# Mutations in a minibinder against a bacterial GNAT family protein

An arginine on one of the target's helices is the most distinctive residue of this site, forming hydrogen bonds with both the first and the last helix of the starting binder. The target is a bacterial GNAT family protein, possibly a single domain of it, and the binder is a helical miniprotein of 86 residues.

Target sequence: MNETWLTDVTLNTGMIYLRPLEWGDREALIEAASDGELWKLWFTSVPSAETIDAYIDKALRDKEKGEALAFVVGLQETGQIIGCSRFCHADSLNKRVEIGYTWYSKSYQRTAVNSQCKLLLLSHAFEQLGAIAVEFKTHHSNERSQTAIMRLGAKHDGILRQHQKLADGSYRDTYVYSILNREWPDVKARLALKTDLAS

Starting binder: NEARRVLANSYGMSDADFDEFMRLMNAFDAADGDPARQSGIIDQIIALLRRVLPDVPDEEYREFREDMMNAPPEERMKLALNYMFT

Predicted complex (target, then binder):
Amino acid sequence: MNETWLTDVTLNTGMIYLRPLEWGDREALIEAASDGELWKLWFTSVPSAETIDAYIDKALRDKEKGEALAFVVGLQETGQIIGCSRFCHADSLNKRVEIGYTWYSKSYQRTAVNSQCKLLLLSHAFEQLGAIAVEFKTHHSNERSQTAIMRLGAKHDGILRQHQKLADGSYRDTYVYSILNREWPDVKARLALKTDLAS
Amino acid sequence: NEARRVLANSYGMSDADFDEFMRLMNAFDAADGDPARQSGIIDQIIALLRRVLPDVPDEEYREFREDMMNAPPEERMKLALNYMFT
């Protein structure tokens, strides 16, 4: 048994649930990603039918190490899986964790799903796990993600220059943001209000 | 409207900007049946949002415009909130 800060949890609103990703989710995840052919976006971590086995294997190996906990996002009413999100790069000594690997079926983008998902994950991280900071990372070219992260209330921490090698062999910068536990009450109030009004 | 104002203020909209936003949204609803007028009003809504919110990619405004022109009245405020404050 490894000591882990991240332990299995199911998180709920009236509309969605988040539960740990399992191998049994393979086909549902392929189906969810096919809504909008999301894997075609070069700057995204969305799996395809060809990459799904490696995607799930990596998620579960990182979980076994205590470094990550991947969730599927499902609809309460139907049970349909509509996306993923993940705690990753968990640092239990310093109580820091990243939220990343977030994607939703095209039909559920620009709905209340994302704000509910963030409300659940941030509440759990700050209020149950005792996180001091929650991090968000995105590529320098992903302006949509950068904007969404800042609107959530995260602050820019810096840039990891030449952070990751791309499939074409070039390297790109990673922008890093965080929300601190002392900022969470204000972020929560705004996020909860937005979630209420947008639902 | 009070809850919506509080949310808008938290994103940096002044009370005056919020009042103008609501006026334009109501005018858009009142122009149902007149797509040319609605098209002009949505352009004004987008111009206001560009001035008062963090940089939003142009593609997002184009998608917002299209969705608003096709949405029934009861969905329009939710669209605005989900597009602008996501």

Every statement about binding derives from a computed assessment of a predicted structure, and nothing is measured.

The arginine is R151, and the site also holds the basic residues R110, R144, R190 and K194 and a hydrophobic patch formed by L193 and L197. Throughout, residues numbered above 100 belong to the target and the others to the binder. Each candidate is made from the best design so far and compared with it.

(1) A3->K. Binder A3, in the first helix, rests against target L197. Predicted binding is improved, and the mutation is carried forward. The lysine keeps that contact, reaches L193 and forms a salt bridge with D196. It probably suits this spot because its long hydrocarbon stem can cover the leucines while its charged tip meets the neighbouring acid.

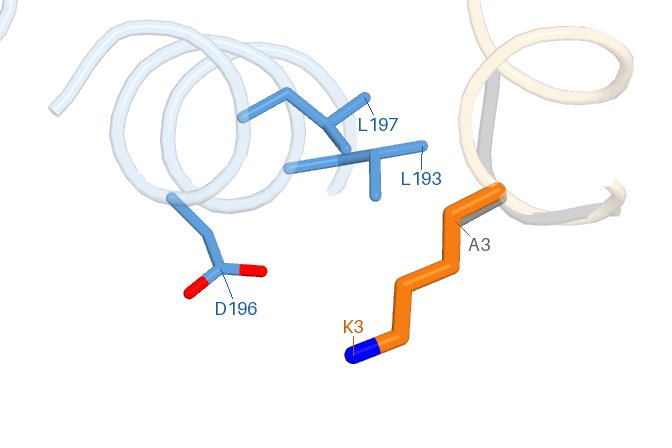
The A3->K mutation, with the old side chain in gray, the new one in orange and target L193, D196 and L197 in blue. Each close-up shows one of several predicted models, with close polar atoms joined by dashes; a bond that most other predictions lack is treated as absent in the text.

(2) T86->M. The binder's last residue, T86, only grazes target N114, A148, R151 and K194. Methionine leaves predicted binding essentially unchanged and is not kept. It makes similarly faint contacts with R110, R151 and K194, so the longer nonpolar side chain appears to find nothing to settle into.

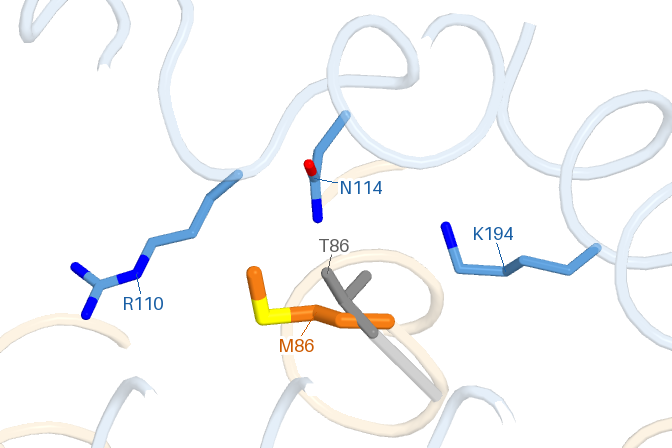
The T86->M mutation with target R110, N114 and K194.

(3) E60->K. In the binder's fourth helix, E60 lies against target R144 and forms salt bridges with both R110 and R144. Predicted binding is greatly reduced, and glutamate stays. The candidate cannot be placed on the target with confidence, so its contacts are unknown. A likely cause is that the charge reversal turns attraction to these arginines into repulsion.

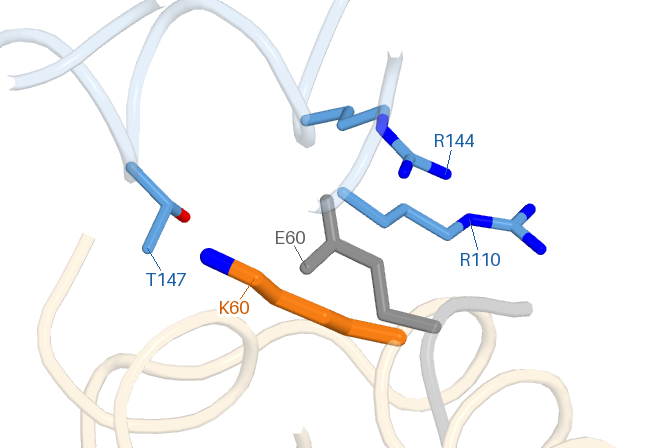
The E60->K mutation with target R110, R144 and T147.

(4) V56->F. Binder V56 sits in a loop, in marginal contact with target T147 and R151. There is no appreciable change in predicted binding, and valine is retained. The ring engages those residues no more closely than valine does. Elsewhere, the contacts of binder K78 with A198 and binder L81 with L197 disappear at no evident cost.

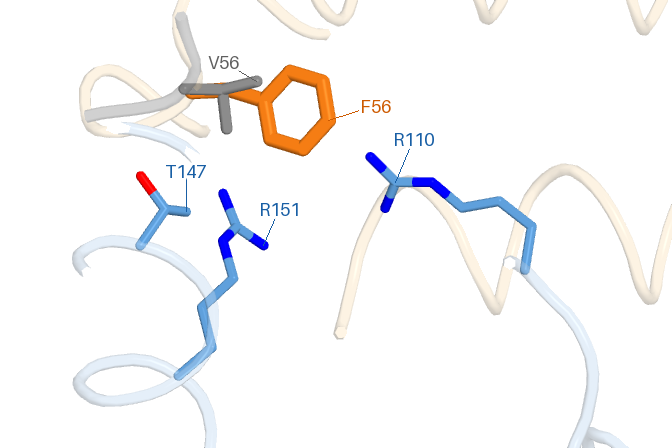
The V56->F mutation with target R110, T147 and R151.

(5) D55->N. In the same loop, binder D55 hydrogen bonds to target T147 through its backbone. Predicted binding stays about level, so the mutation is set aside. Asparagine makes the same bond, while binder K78 loses contact with S199. Because the main chain supplies this bond, the side chain's charge plausibly matters little.

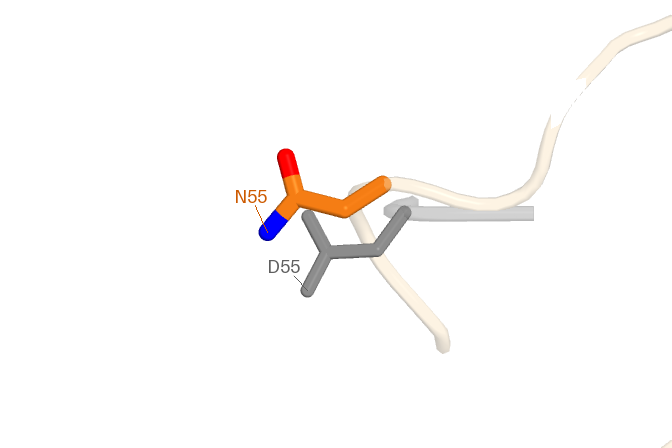
The D55->N mutation, with no target residue near enough to be drawn.

(6) N82->E. Binder N82, in the fifth helix, leans on target R110 and T111 and hydrogen bonds to K194. Predicted binding is effectively unchanged, and asparagine remains. Glutamate keeps only the R110 contact, and the binder also loses the bond from D55 to T147 and the contacts of K78 with A198 and S199. Added negative charge near a basic surface may offset these losses, although no new salt bridge appears.

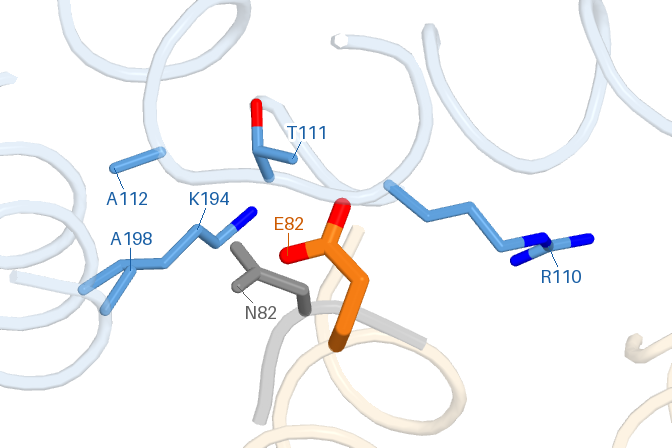
The N82->E mutation with target R110, T111, A112, K194 and A198.

(7) S10->E. In the first helix, binder S10 sits against target R190 and hydrogen bonds to it through the backbone. The mutation reduces predicted binding and is discarded. No reliable model of the complex emerges, so contacts cannot explain the result. One possibility is that this close approach leaves too little room for glutamate, however suitable its charge seems beside an arginine.

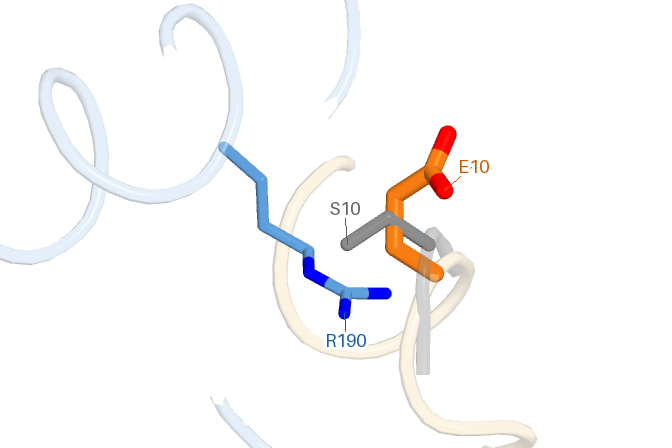
The S10->E mutation with target R190.

(8) T86->D. The binder's terminal threonine is still only loosely in touch with target N114, A148, R151 and K194. With aspartate, predicted binding is improved, and this candidate becomes the best design so far. The backbone of D86 hydrogen bonds to R151 and binder Y11 gains a hydrogen bond to K194, although K78 parts from S199 and L81 from L197. Since methionine gave no benefit, the inference is that a short acidic residue helps seat the chain end among the target's positive charges.

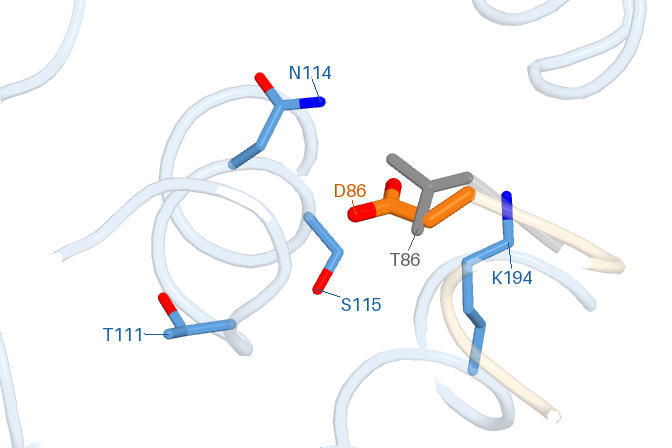
The T86->D mutation with target T111, N114, S115 and K194.

(9) M84->P. At the end of the fifth helix, binder M84 makes a main-chain hydrogen bond to target R151. Predicted binding is sharply reduced, and methionine is kept. Proline hardly reaches R151, and the hydrogen bonds to that arginine from binder Y11, Y83 and D86 vanish as well. New contacts of binder L53 with R151 and Y83 with R110 do not compensate. Proline has a constrained backbone and no amide hydrogen, so it probably distorts the helix end that holds R151.

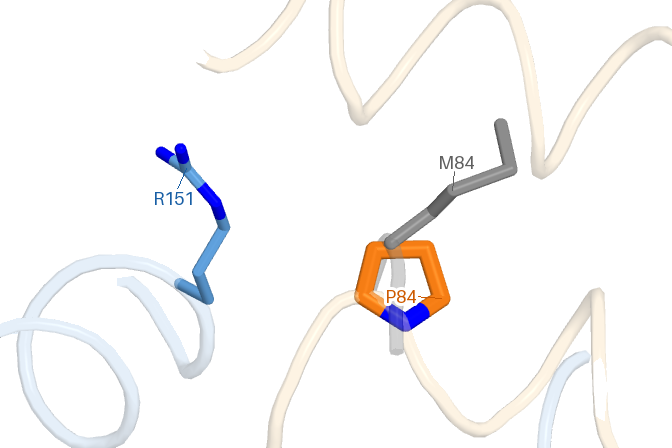
The M84->P mutation with target R151.

(10) R4->Y + A80->V. Binder R4, in the first helix, touches target L197, whereas A80, in the fifth, has no lasting target contact. Together the mutations improve predicted binding, and both are carried forward. Y4 also lies on L197, and V80 still makes no consistent contact. Binder L81 regains L197, while E63 loses a salt bridge with R144. Tyrosine may cover the leucine better, or valine may adjust the fifth helix, but their contributions cannot be separated.

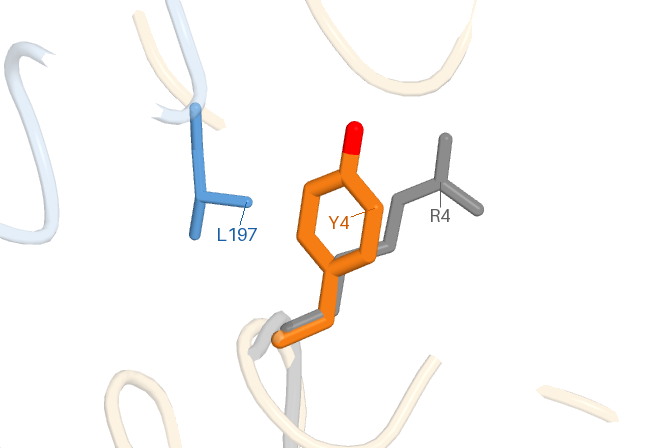
The R4->Y mutation with target L197.

(11) A8->L. Binder A8 lies in the first helix and makes no persistent contact with the target. Predicted binding is improved, making this the best design so far. Leucine does not engage the target either, but the binder's far end gains contacts: N82 hydrogen bonds to the backbone of A198, F85 meets R151 and D86 forms a salt bridge with K194. Lost are the K3 salt bridge with D196, the Y11 bond to the R151 backbone and the P57 contact with E143. The effect is presumably indirect, perhaps through altered packing within the binder.

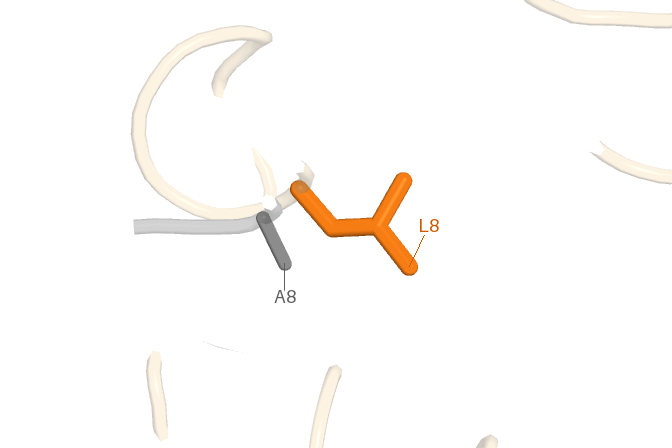
The A8->L mutation, with no target residue within drawing range.

(12) E60->D. Binder E60 now rests on target R144 and forms a salt bridge with it. Shortening the acid leaves predicted binding much the same, and the mutation is not adopted. Aspartate pairs with both R110 and R144, while binder Y83 loses its hydrogen bond to R110. Set beside the lysine result, this suggests that negative charge matters more here than side-chain length.

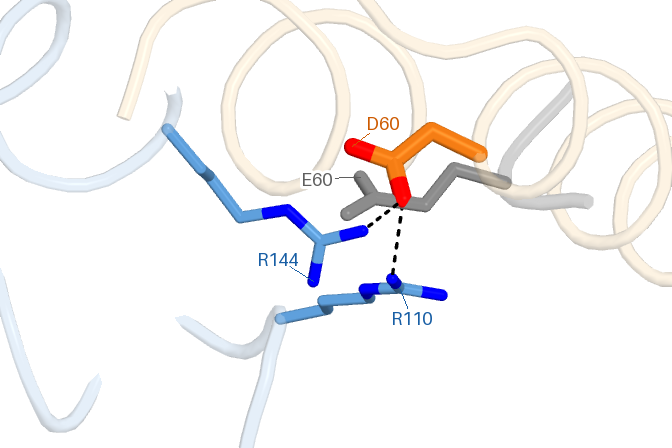
The E60->D mutation with target R110 and R144.

(13) L7->Y + D86->A. Binder L7, in the first helix, nestles among target L193, K194 and L197. D86 hydrogen bonds to N114, bonds to R151 through its own backbone and forms a salt bridge with K194. The pair greatly reduces predicted binding, and neither is kept. Y7 retains the leucine's partners and adds R190, but A86 touches only A148. Binder N82 and F85 lose their contacts with A198 and R151, respectively, although K3 and Y11 gain polar contacts. Removing the acid is a plausible cause, as is crowding by tyrosine, and this candidate does not distinguish them.

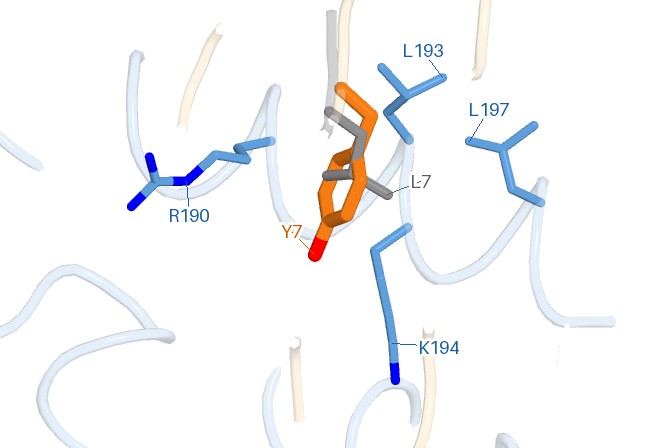
The L7->Y mutation with target R190, L193, K194 and L197.

(14) D86->L. Here the binder's terminal aspartate, with its links to target N114, R151 and K194, is replaced alone. Predicted binding is reduced, so aspartate stays. Leucine trades those links for a nonpolar contact with A148. Again N82 lets go of A198 and F85 of R151, while binder L53 comes to touch R151. The result supports a role for the carboxylate that a nonpolar group of similar shape cannot fill.

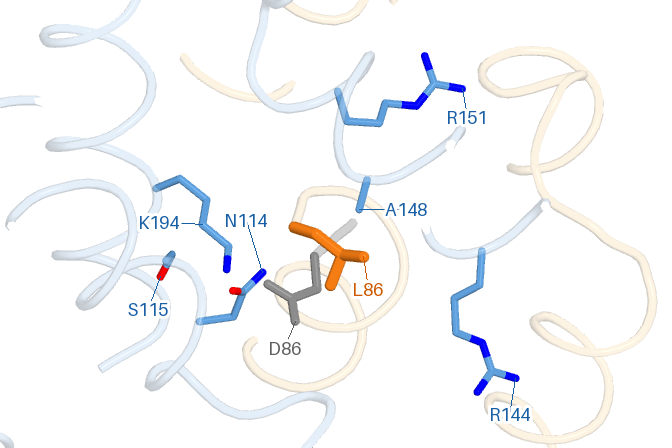
The D86->L mutation with target N114, S115, R144, A148, R151 and K194.

(15) P57->V. Binder P57, a loop residue, just brushes target R144. Predicted binding is practically unchanged, and proline remains. Valine makes no sustained target contact, which suggests that this position adds little to the interface and that the loop can do without proline's rigidity.

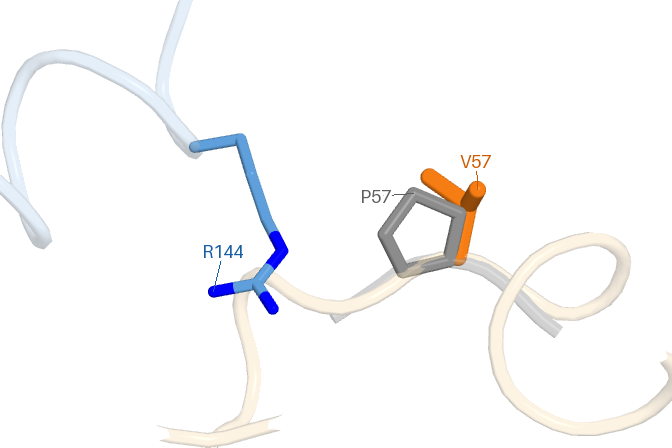
The P57->V mutation with target R144.

(16) Y11->D + L53->W. In the first helix, binder Y11 lies against target R151 and R190, while the loop residue L53 only skims R151. A large reduction in predicted binding follows, and both mutations are dropped. D11 still touches R151 and forms a salt bridge with R190, and W53 rests on R151. Binder S10 and F85 gain contacts, but the hydrogen bonds from N82 to A198 and Y83 to R110 are lost, along with the D86 salt bridge to K194. Either the missing tyrosine ring or the bulky tryptophan could unsettle the binder's C-terminal region.

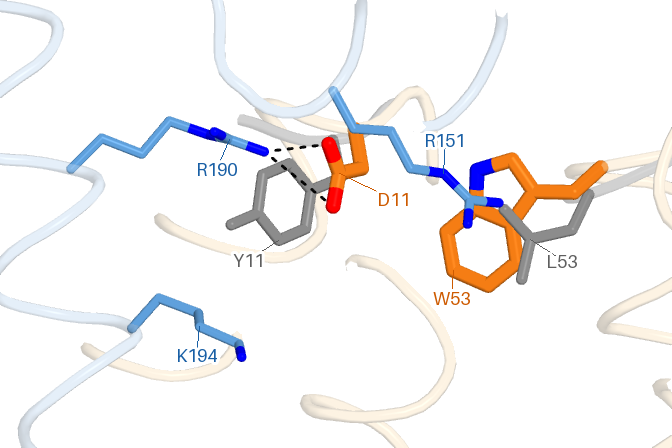
The Y11->D + L53->W mutations with target R151, R190 and K194.

The best design overall is candidate 11, which carries A3->K + R4->Y + A8->L + A80->V + T86->D. Its predicted binding is greatly improved over the start, and its interface is modelled with confidence.

Final binder: NEKYRVLLNSYGMSDADFDEFMRLMNAFDAADGDPARQSGIIDQIIALLRRVLPDVPDEEYREFREDMMNAPPEERMKLVLNYMFD

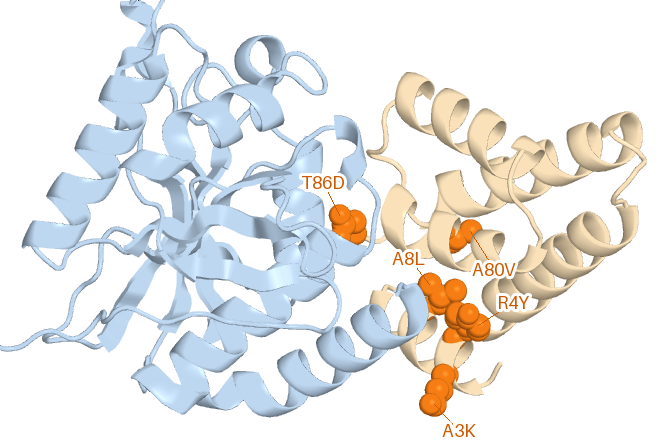
The whole final complex, with the target in pale blue, the binder in pale orange and the side chains that differ from the start as orange spheres.

Against this target, the predictions favor a binder that covers the leucine patch and offers acids and backbone hydrogen bonds to the basic residues. Binder K3, Y4, V6, L7 and L81 supply nonpolar surface over target L193 and L197, with lysine preferred to alanine at position 3. Leucine is favored at position 8 despite making no steady target contact. A small S10 meets target R190, and the aromatic Y11 spans R190 and R151.

On the polar side, the predictions favor an acid of either length at binder position 60, facing R144, and aspartate at position 86, linking N114, R151 and K194. Binder E63, N82 and Y83 engage R110, D55 meets T147, K78 reaches the target's last residues, and F85 lies against R151. The changes to avoid are a positive charge at 60, glutamate at 10, proline at 84 and a nonpolar replacement for the terminal aspartate. L7->Y + D86->A and Y11->D + L53->W are strongly disfavored as pairs, even though each creates new contacts.